# A nanobody against the helical face of TusD

The site on TusD, a sulfurtransferase complex subunit from Alcanivorax, poses a mixed chemical problem. A helix presents mostly hydrophobic side chains alongside an aspartate, while neighboring strands and loops offer both nonpolar surface and hydrogen-bonding groups. A binder has to fit these shapes and compensate for any water it strips from polar atoms. All structures and binding effects described here are model predictions, and experiments might show something different.

Target sequence: MQFAILVNAAADSPAALTALLSCKALHAHPDHQLYRLFFYSDGIHLCHRHAWRGDGDNANAAQQWQQWVQESGIHAEVCVGAAQRRGIVAGDTGHTLADGFSLVGLGQWADAMINAQRVLQFG

Starting nanobody: QVQLQESGGGLVQAGGSLRLSCAASGRISSDYIFAWFRQTPGKEREFVAAIIWGDGNTLYADSVKGRLTISRGNAKNTVSLQMNVLKPDDTAVYYCAAGDMVSGNGFDYWGQGTQVTVSS

Co-folded model of the target and the binder:
Amino acid sequence: MQFAILVNAAADSPAALTALLSCKALHAHPDHQLYRLFFYSDGIHLCHRHAWRGDGDNANAAQQWQQWVQESGIHAEVCVGAAQRRGIVAGDTGHTLADGFSLVGLGQWADAMINAQRVLQFG
Amino acid sequence: QVQLQESGGGLVQAGGSLRLSCAASGRISSDYIFAWFRQTPGKEREFVAAIIWGDGNTLYADSVKGRLTISRGNAKNTVSLQMNVLKPDDTAVYYCAAGDMVSGNGFDYWGQGTQVTVSS
Repeated sequence: MQFAILVNAAADSPAALTALLSCKALHAHPDHQLYRLFFYSDGIHLCHRHAWRGDGDNANAAQQWQQWVQESGIHAEVCVGAAQRRGIVAGDTGHTLADGFSLVGLGQWADAMINAQRVLQFG
Repeated sequence: QVQLQESGGGLVQAGGSLRLSCAASGRISSDYIFAWFRQTPGKEREFVAAIIWGDGNTLYADSVKGRLTISRGNAKNTVSLQMNVLKPDDTAVYYCAAGDMVSGNGFDYWGQGTQVTVSS
């Protein structure tokens, strides 16, 4: 079954790790496919290369997300408009987007909504 | 919540034109997407066209490109599907659908459908 996943969850929220665990399970499942993975709203901060761990009370969701994206090779997509509004950019000057993530438009997410068999949102 | 009502369906001869309309009630944000789907008996619903409410970007199924055009309507909170050069294969029930792209679970809202019949 093809899943499109939207991550809105703030980095210090439990939903950020729930989303990660769900994506790992879908990616590893023989009968399921993580078709699209898209970050928006407060989930943008999970994709910041300097995102931090807070005061240490919660698991470091941003580091775990970024490590998994790099190790798995999945295409992790980030809304360019939402990212720019939150200071996340790609380029030679002031590059803040974490490795393994791509800036894309809402049209890519619209395409995922049309073509995926299931659409889930976390956060 | 959003409620959708289609109109404009009917019988038309092959080669003709028809304009469908979808009126939305409730709060519509720029993050909404509206789409037309169609269904013939015994088949799954098929995507036709979509429009992103805030920026007007459109997407089309390959089978309808160049013949069907989705746009925002002139009336408040309406979406239109202009259907030109209609073929018998376009005969279906056409559904308007909508969803909040960033806080919902896909197309959460559906109209009741409007019948389009294209005769030879």

Numbering runs sequentially along each chain, without an antibody scheme. At the start, the binder's CDR3 lays Met101 against target Leu106, Trp109, Ala110 and Met113, with a backbone hydrogen bond to Trp109. Binder Val102 meets target Leu6 and Tyr40 and makes a backbone hydrogen bond to Asn8. The binder's Ile33, Phe47, Ile52, Leu59 and Phe107 also rest on the helix. Each mutant is made from, and compared with, the best design so far, called the baseline.

## 1. M101L

M101L is predicted to weaken binding. Of the methionine's packing partners, leucine retains only target Trp109, and the backbone hydrogen bond to that residue disappears. Binder Val102 gains a backbone hydrogen bond to target Gln121, apparently too little compensation. The shorter, branched side chain may follow the helix surface less well.

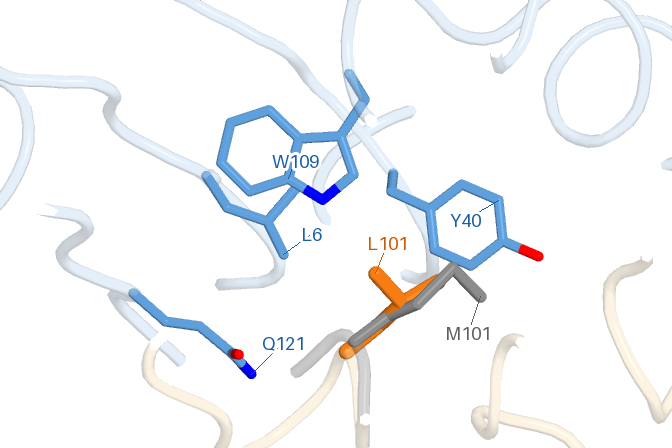
M101L near target Leu6, Tyr40, Trp109 and Gln121 (blue), with the old binder laid onto the new pose, the old side chain gray and the new one orange. Only one of the repeated predictions is pictured each time, with dashes for its possible hydrogen bonds; the text goes by what most predictions agree on, which may be fewer bonds.

## 2. M101Y

With M101Y, the predicted effect is strongly negative. The mutant has no reliable placement on the target, so its contacts cannot be read. A rigid ring with a polar tip probably fits poorly where the flexible methionine lies among target Leu106, Trp109, Ala110 and Met113.

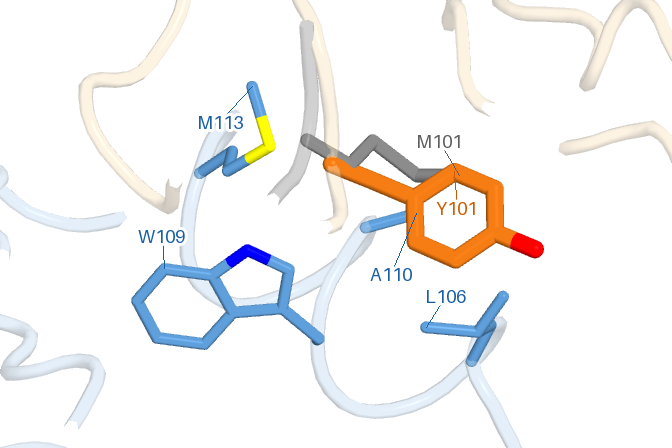
M101Y laid onto the earlier pose, beside target Leu106, Trp109, Ala110 and Met113.

## 3. L59A+G106S

The double mutant L59A+G106S underperforms badly in silico, and its binding mode is uncertain. Alanine shortens the CDR2 side chain that rests on target Asp111, while serine adds bulk where CDR3 glycine grazes target Met113 and Val119. Lost packing, crowding or both could be responsible.

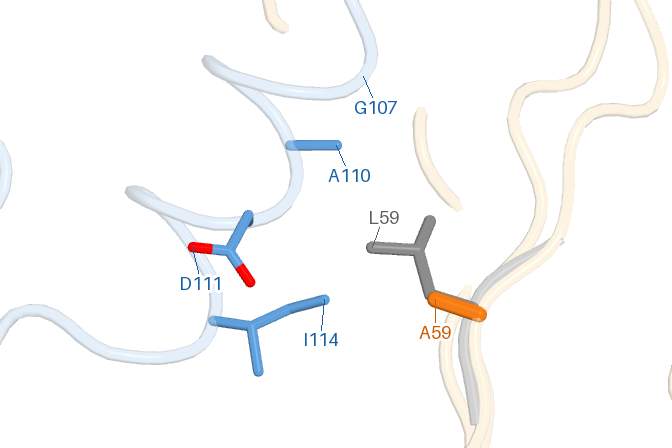
L59A superimposed on the earlier pose, with target Gly107, Ala110, Asp111 and Ile114.

## 4. F107D

F107D is expected to hurt severely. In the baseline, this CDR3 phenylalanine covers target Met113 and Ile114; with aspartate, no dependable complex emerges. The likely cost is twofold: a broad nonpolar contact goes, and a carboxylate faces side chains that cannot replace its hydration.

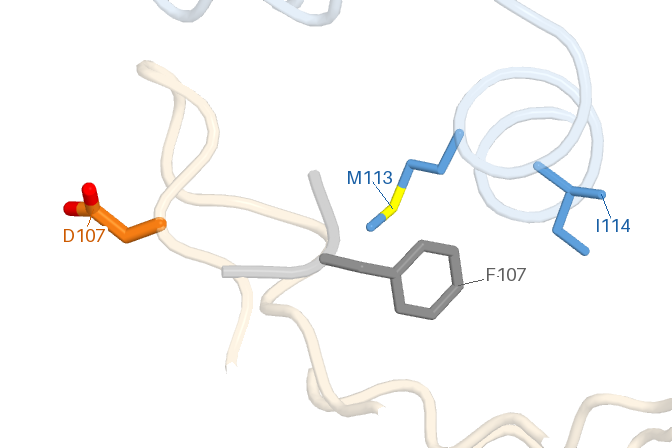
F107D laid onto the earlier pose, next to target Met113 and Ile114.

## 5. M101D+G106I

M101D+G106I is predicted to weaken binding greatly. One replacement puts a charge where methionine meets the hydrophobic helix, and the other puts a branched side chain close to target Met113 and Val119. Either could be disruptive, but they arrive together and leave no trustworthy pose to inspect.

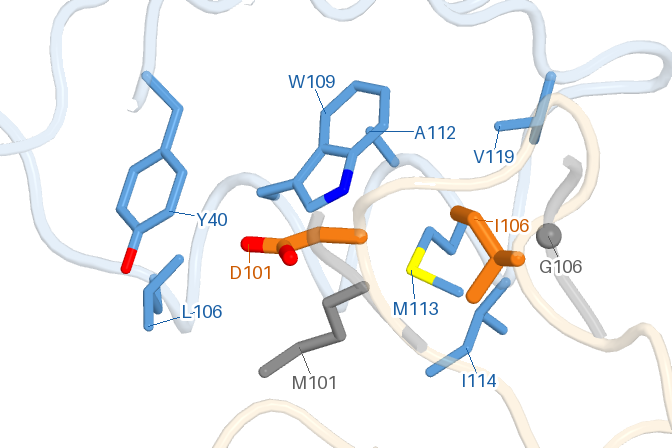
M101D+G106I overlaid on the earlier pose, with target residues including Leu106, Trp109, Met113 and Val119.

## 6. L59Y+V102I

L59Y+V102I outperforms the baseline in silico, and both replacements carry forward. Binder Tyr59 lies against target Gly107 and Ala110, whereas leucine touched Asp111. Binder Ile102 keeps the backbone hydrogen bond to target Asn8 and the packing with Tyr40, though not with Leu6. Elsewhere, binder Asn105 gains a hydrogen bond to the backbone of target Gln121.

Small helix residues may let a flat ring approach closely, and isoleucine preserves valine's branched, nonpolar character. Neither replacement can be credited separately.

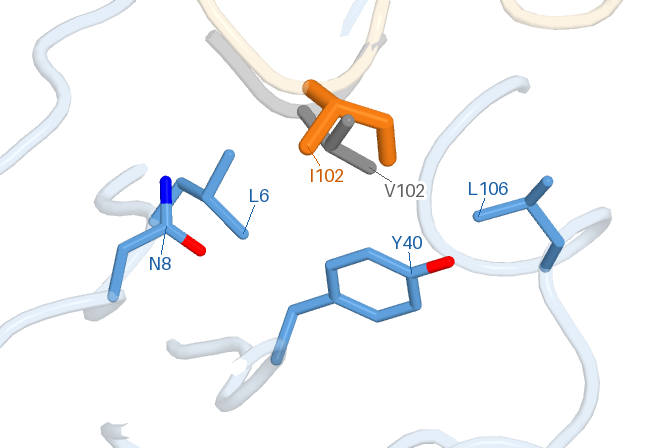
V102I with target Leu6, Asn8, Tyr40 and Leu106.

## 7. M101L

On the new baseline, M101L again has a negative predicted effect. This time leucine keeps the packing against target Leu106, Trp109, Ala110 and Met113, along with the backbone hydrogen bond. The contacts therefore do not explain the loss, though a subtler difference in fit might.

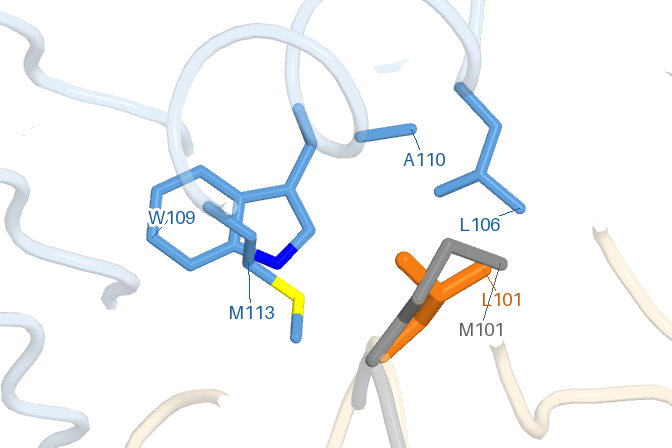
M101L among target Leu106, Trp109, Ala110 and Met113.

## 8. I33R

The CDR1 replacement I33R is expected to hurt a great deal. Isoleucine sits against target Ala110 and Met113, and the arginine mutant cannot be placed with confidence. Neither target side chain offers a partner for a guanidinium group, so charge, length or both are plausible causes.

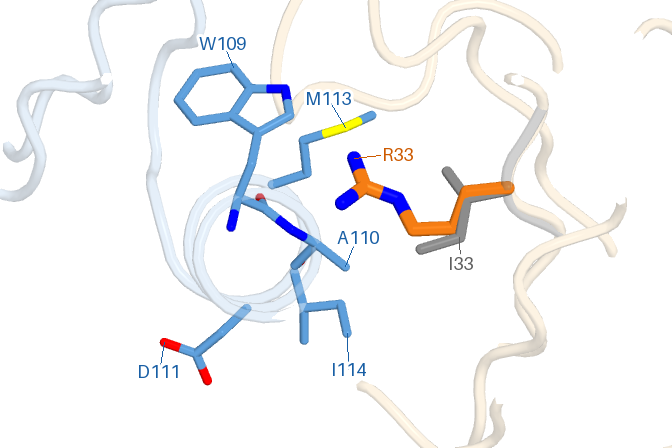
I33R laid onto the earlier pose, near target Trp109, Ala110, Asp111, Met113 and Ile114.

## 9. G106F

G106F underperforms by a wide margin in silico. The glycine only brushes target Met113 and Val119, yet putting a ring there leaves no credible pose. Light contact need not mean spare room, and CDR3 may also depend on glycine's backbone freedom. Both readings fit the earlier serine and isoleucine double mutants.

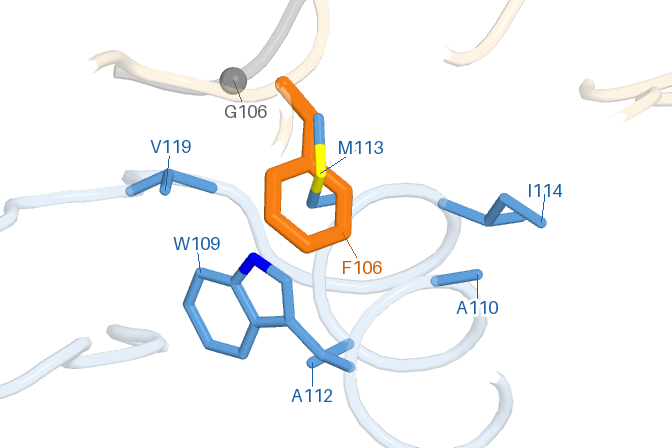
G106F overlaid on the earlier pose, with target residues including Trp109, Met113 and Val119.

## 10. Y59E

Y59E is predicted to weaken binding. Tyrosine's packing against target Gly107 and Ala110 gives way to glancing contact with Gly105, Leu106 and Gly107, and the nanobody shifts. Binder Ile52 picks up target Leu106, but binder Met101 loses its hydrogen bond to Trp109 and its contact with Ala110. The bond from binder Asn105 to target Gln121 also goes. Repulsion from nearby target Asp111 could contribute to this rearrangement.

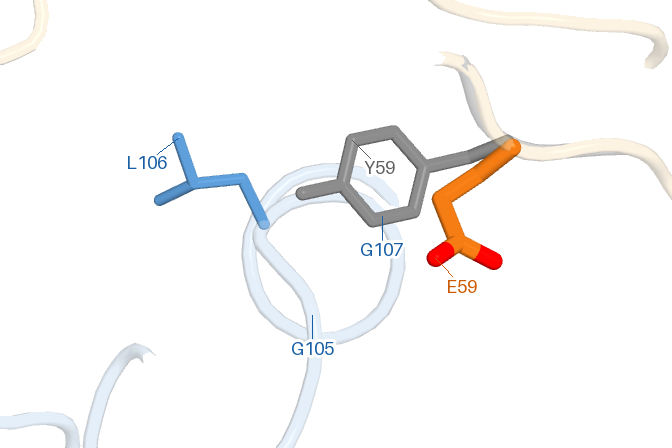
Y59E with target Gly105, Leu106 and Gly107, the old binder laid onto the new pose.

## 11. I102T

The predicted effect of I102T is strongly negative. Isoleucine packs against target Tyr40 while its backbone bonds to Asn8, whereas the mutant has no well-defined placement. Threonine keeps the beta branch but is smaller and carries a hydroxyl. Since similarly sized valine supports the starting interface, polarity is the likelier problem.

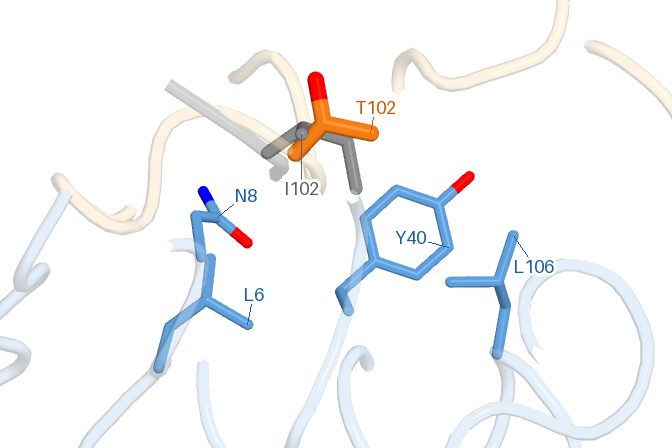
I102T beside target Leu6, Asn8, Tyr40 and Leu106.

## 12. G104F

G104F is expected to hurt substantially. This CDR3 glycine makes only marginal contact with target Gln121, so lost packing hardly accounts for the result. The mutant's pose is unresolved; the ring may collide with its surroundings, or the loop may need a conformation that glycine adopts more easily.

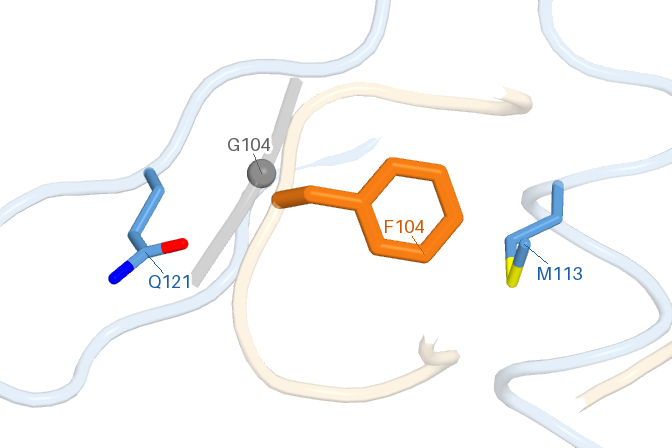
G104F with target Met113 and Gln121.

## 13. Y59L+M101L

Y59L+M101L underperforms in silico. Binder Leu59 keeps target Ala110 but loses Gly107, and binder Leu101 loses Ala110 and the backbone hydrogen bond to Trp109. The bond from binder Asn105 to target Gln121 disappears too.

There are gains as well: binder Asp31 hydrogen-bonds to target Tyr40, binder Ile52 meets Leu106, and the backbone of binder Ile102 bonds to Gln121. These apparently fail to offset the losses. Because M101L alone is already unfavorable, the contribution of Y59L stays unclear.

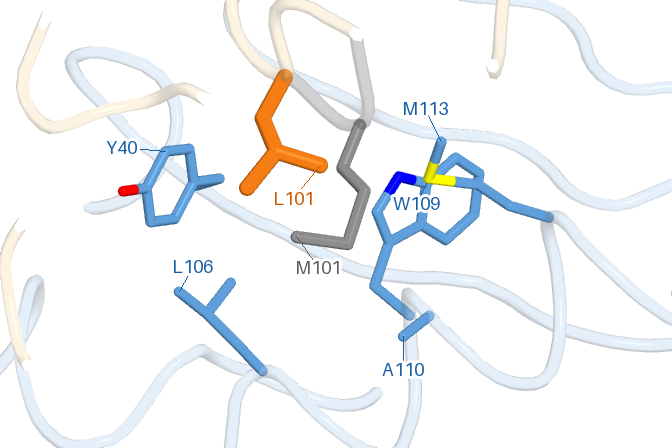
M101L near target Tyr40, Leu106, Trp109, Ala110 and Met113.

## 14. I33M

I33M is predicted to strengthen binding and joins the baseline. Methionine retains target Ala110 and Met113 and also reaches Ile114. A longer, unbranched chain seems able to cover more of the hydrophobic helix. Set beside the arginine mutant, this suggests that extra reach is useful here when the side chain stays nonpolar.

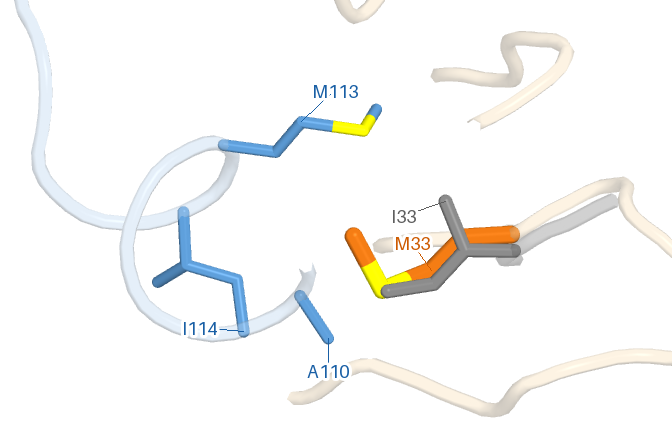
I33M against target Ala110, Met113 and Ile114.

## 15. I102D

For I102D, the predicted effect is large and negative. Aspartate replaces the hydrocarbon lying against target Tyr40, and the pose is too uncertain to say whether the backbone bond to Asn8 survives. As with threonine, the probable difficulty is taking a polar group out of water without giving it a suitable partner.

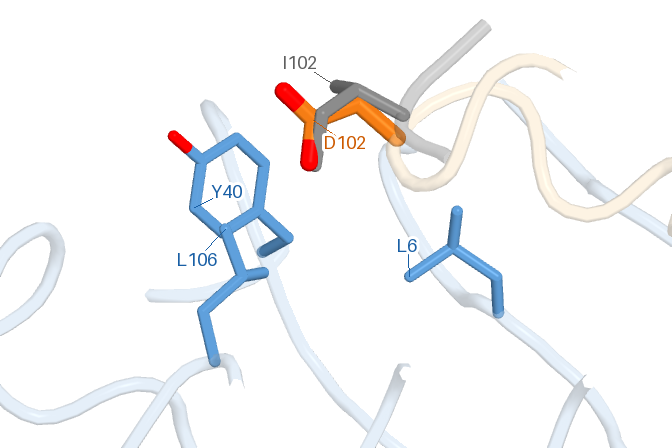
I102D laid onto the earlier pose, beside target Leu6, Tyr40 and Leu106.

## 16. Y59R

Y59R is expected to help, and it carries forward. In the baseline containing Met33, the tyrosine rests on target Ala110 and Ile114. Arginine keeps the Ile114 contact, lies along Asp111 and forms a salt bridge with it, and donates a hydrogen bond to the backbone of Gly107. Binder Met101 gives up its packing against target Trp109.

Charge complementarity is a reasonable explanation, particularly as glutamate here has the opposite predicted effect. Arginine can lay its aliphatic stem on the helix while its tip finds polar partners.

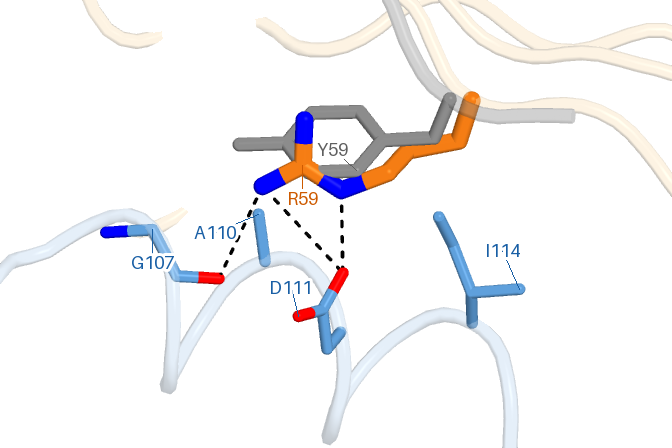
Y59R with target Gly107, Ala110, Asp111 and Ile114.

## 17. D31N+I102V

D31N+I102V leaves predicted binding essentially unchanged, so the baseline stands. In CDR1, Asp31 has no persistent target contact, and asparagine merely skims target Leu106. Valine reproduces isoleucine's backbone bond to target Asn8 and its current packing with Tyr40 and Leu106. Both replacements look tolerated, although opposing effects could cancel.

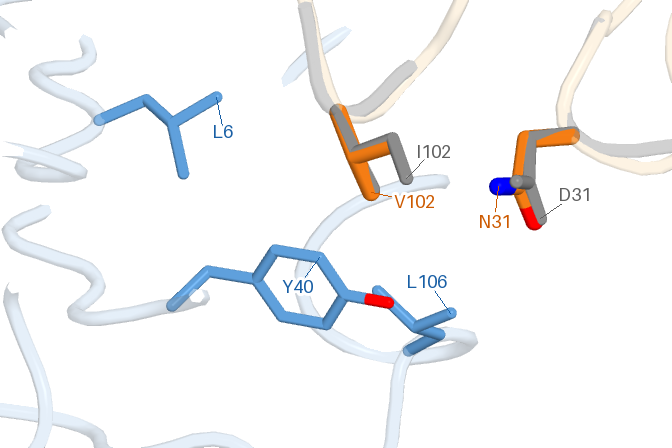
D31N+I102V with target Leu6, Tyr40 and Leu106.

## The resulting design and what TusD favors

The best design overall is the baseline established by mutant 16. It differs from the start by I33M+L59R+V102I, far outperforms it in silico, and has a confidently predicted interface.

Final sequence: QVQLQESGGGLVQAGGSLRLSCAASGRISSDYMFAWFRQTPGKEREFVAAIIWGDGNTRYADSVKGRLTISRGNAKNTVSLQMNVLKPDDTAVYYCAAGDMISGNGFDYWGQGTQVTVSS

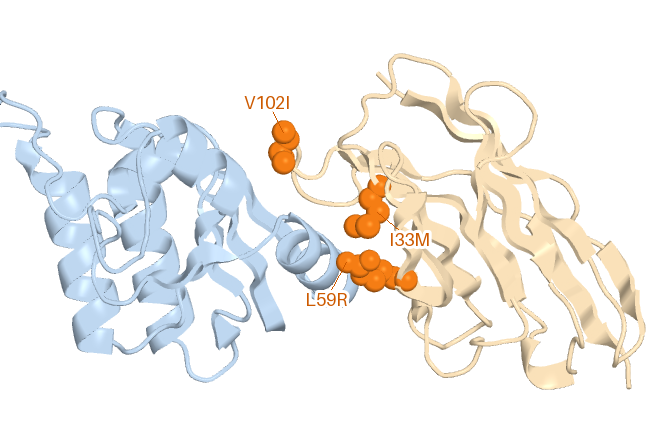
The whole final complex, with the target pale blue, the binder pale orange and the side chains that differ from the start as orange spheres.

The predictions favor a nonpolar cover over target Ala110, Met113 and Ile114, supplied jointly by binder Met33, Phe47, Ala50, Met101 and Phe107. Flexible methionine is the best of the residues tried at binder positions 33 and 101. Positive charge suits binder position 59, where arginine reaches target Asp111 and the Gly107 backbone.

Beside the helix, they favor a branched hydrocarbon at binder position 102, isoleucine or apparently valine, against target Tyr40 and Leu106. Hydrogen bonds involving backbone atoms tie binder Met101, Ile102 and Asn105 to target Trp109, Asn8 and Gln121, respectively.

On the binder, the predictions argue against arginine at 33, glutamate at 59, leucine or tyrosine at 101, polar side chains at 102 and aspartate at 107. They also favor keeping the CDR3 glycines at 104 and 106, where a bulky ring is costly even though the glycines themselves scarcely contact the target.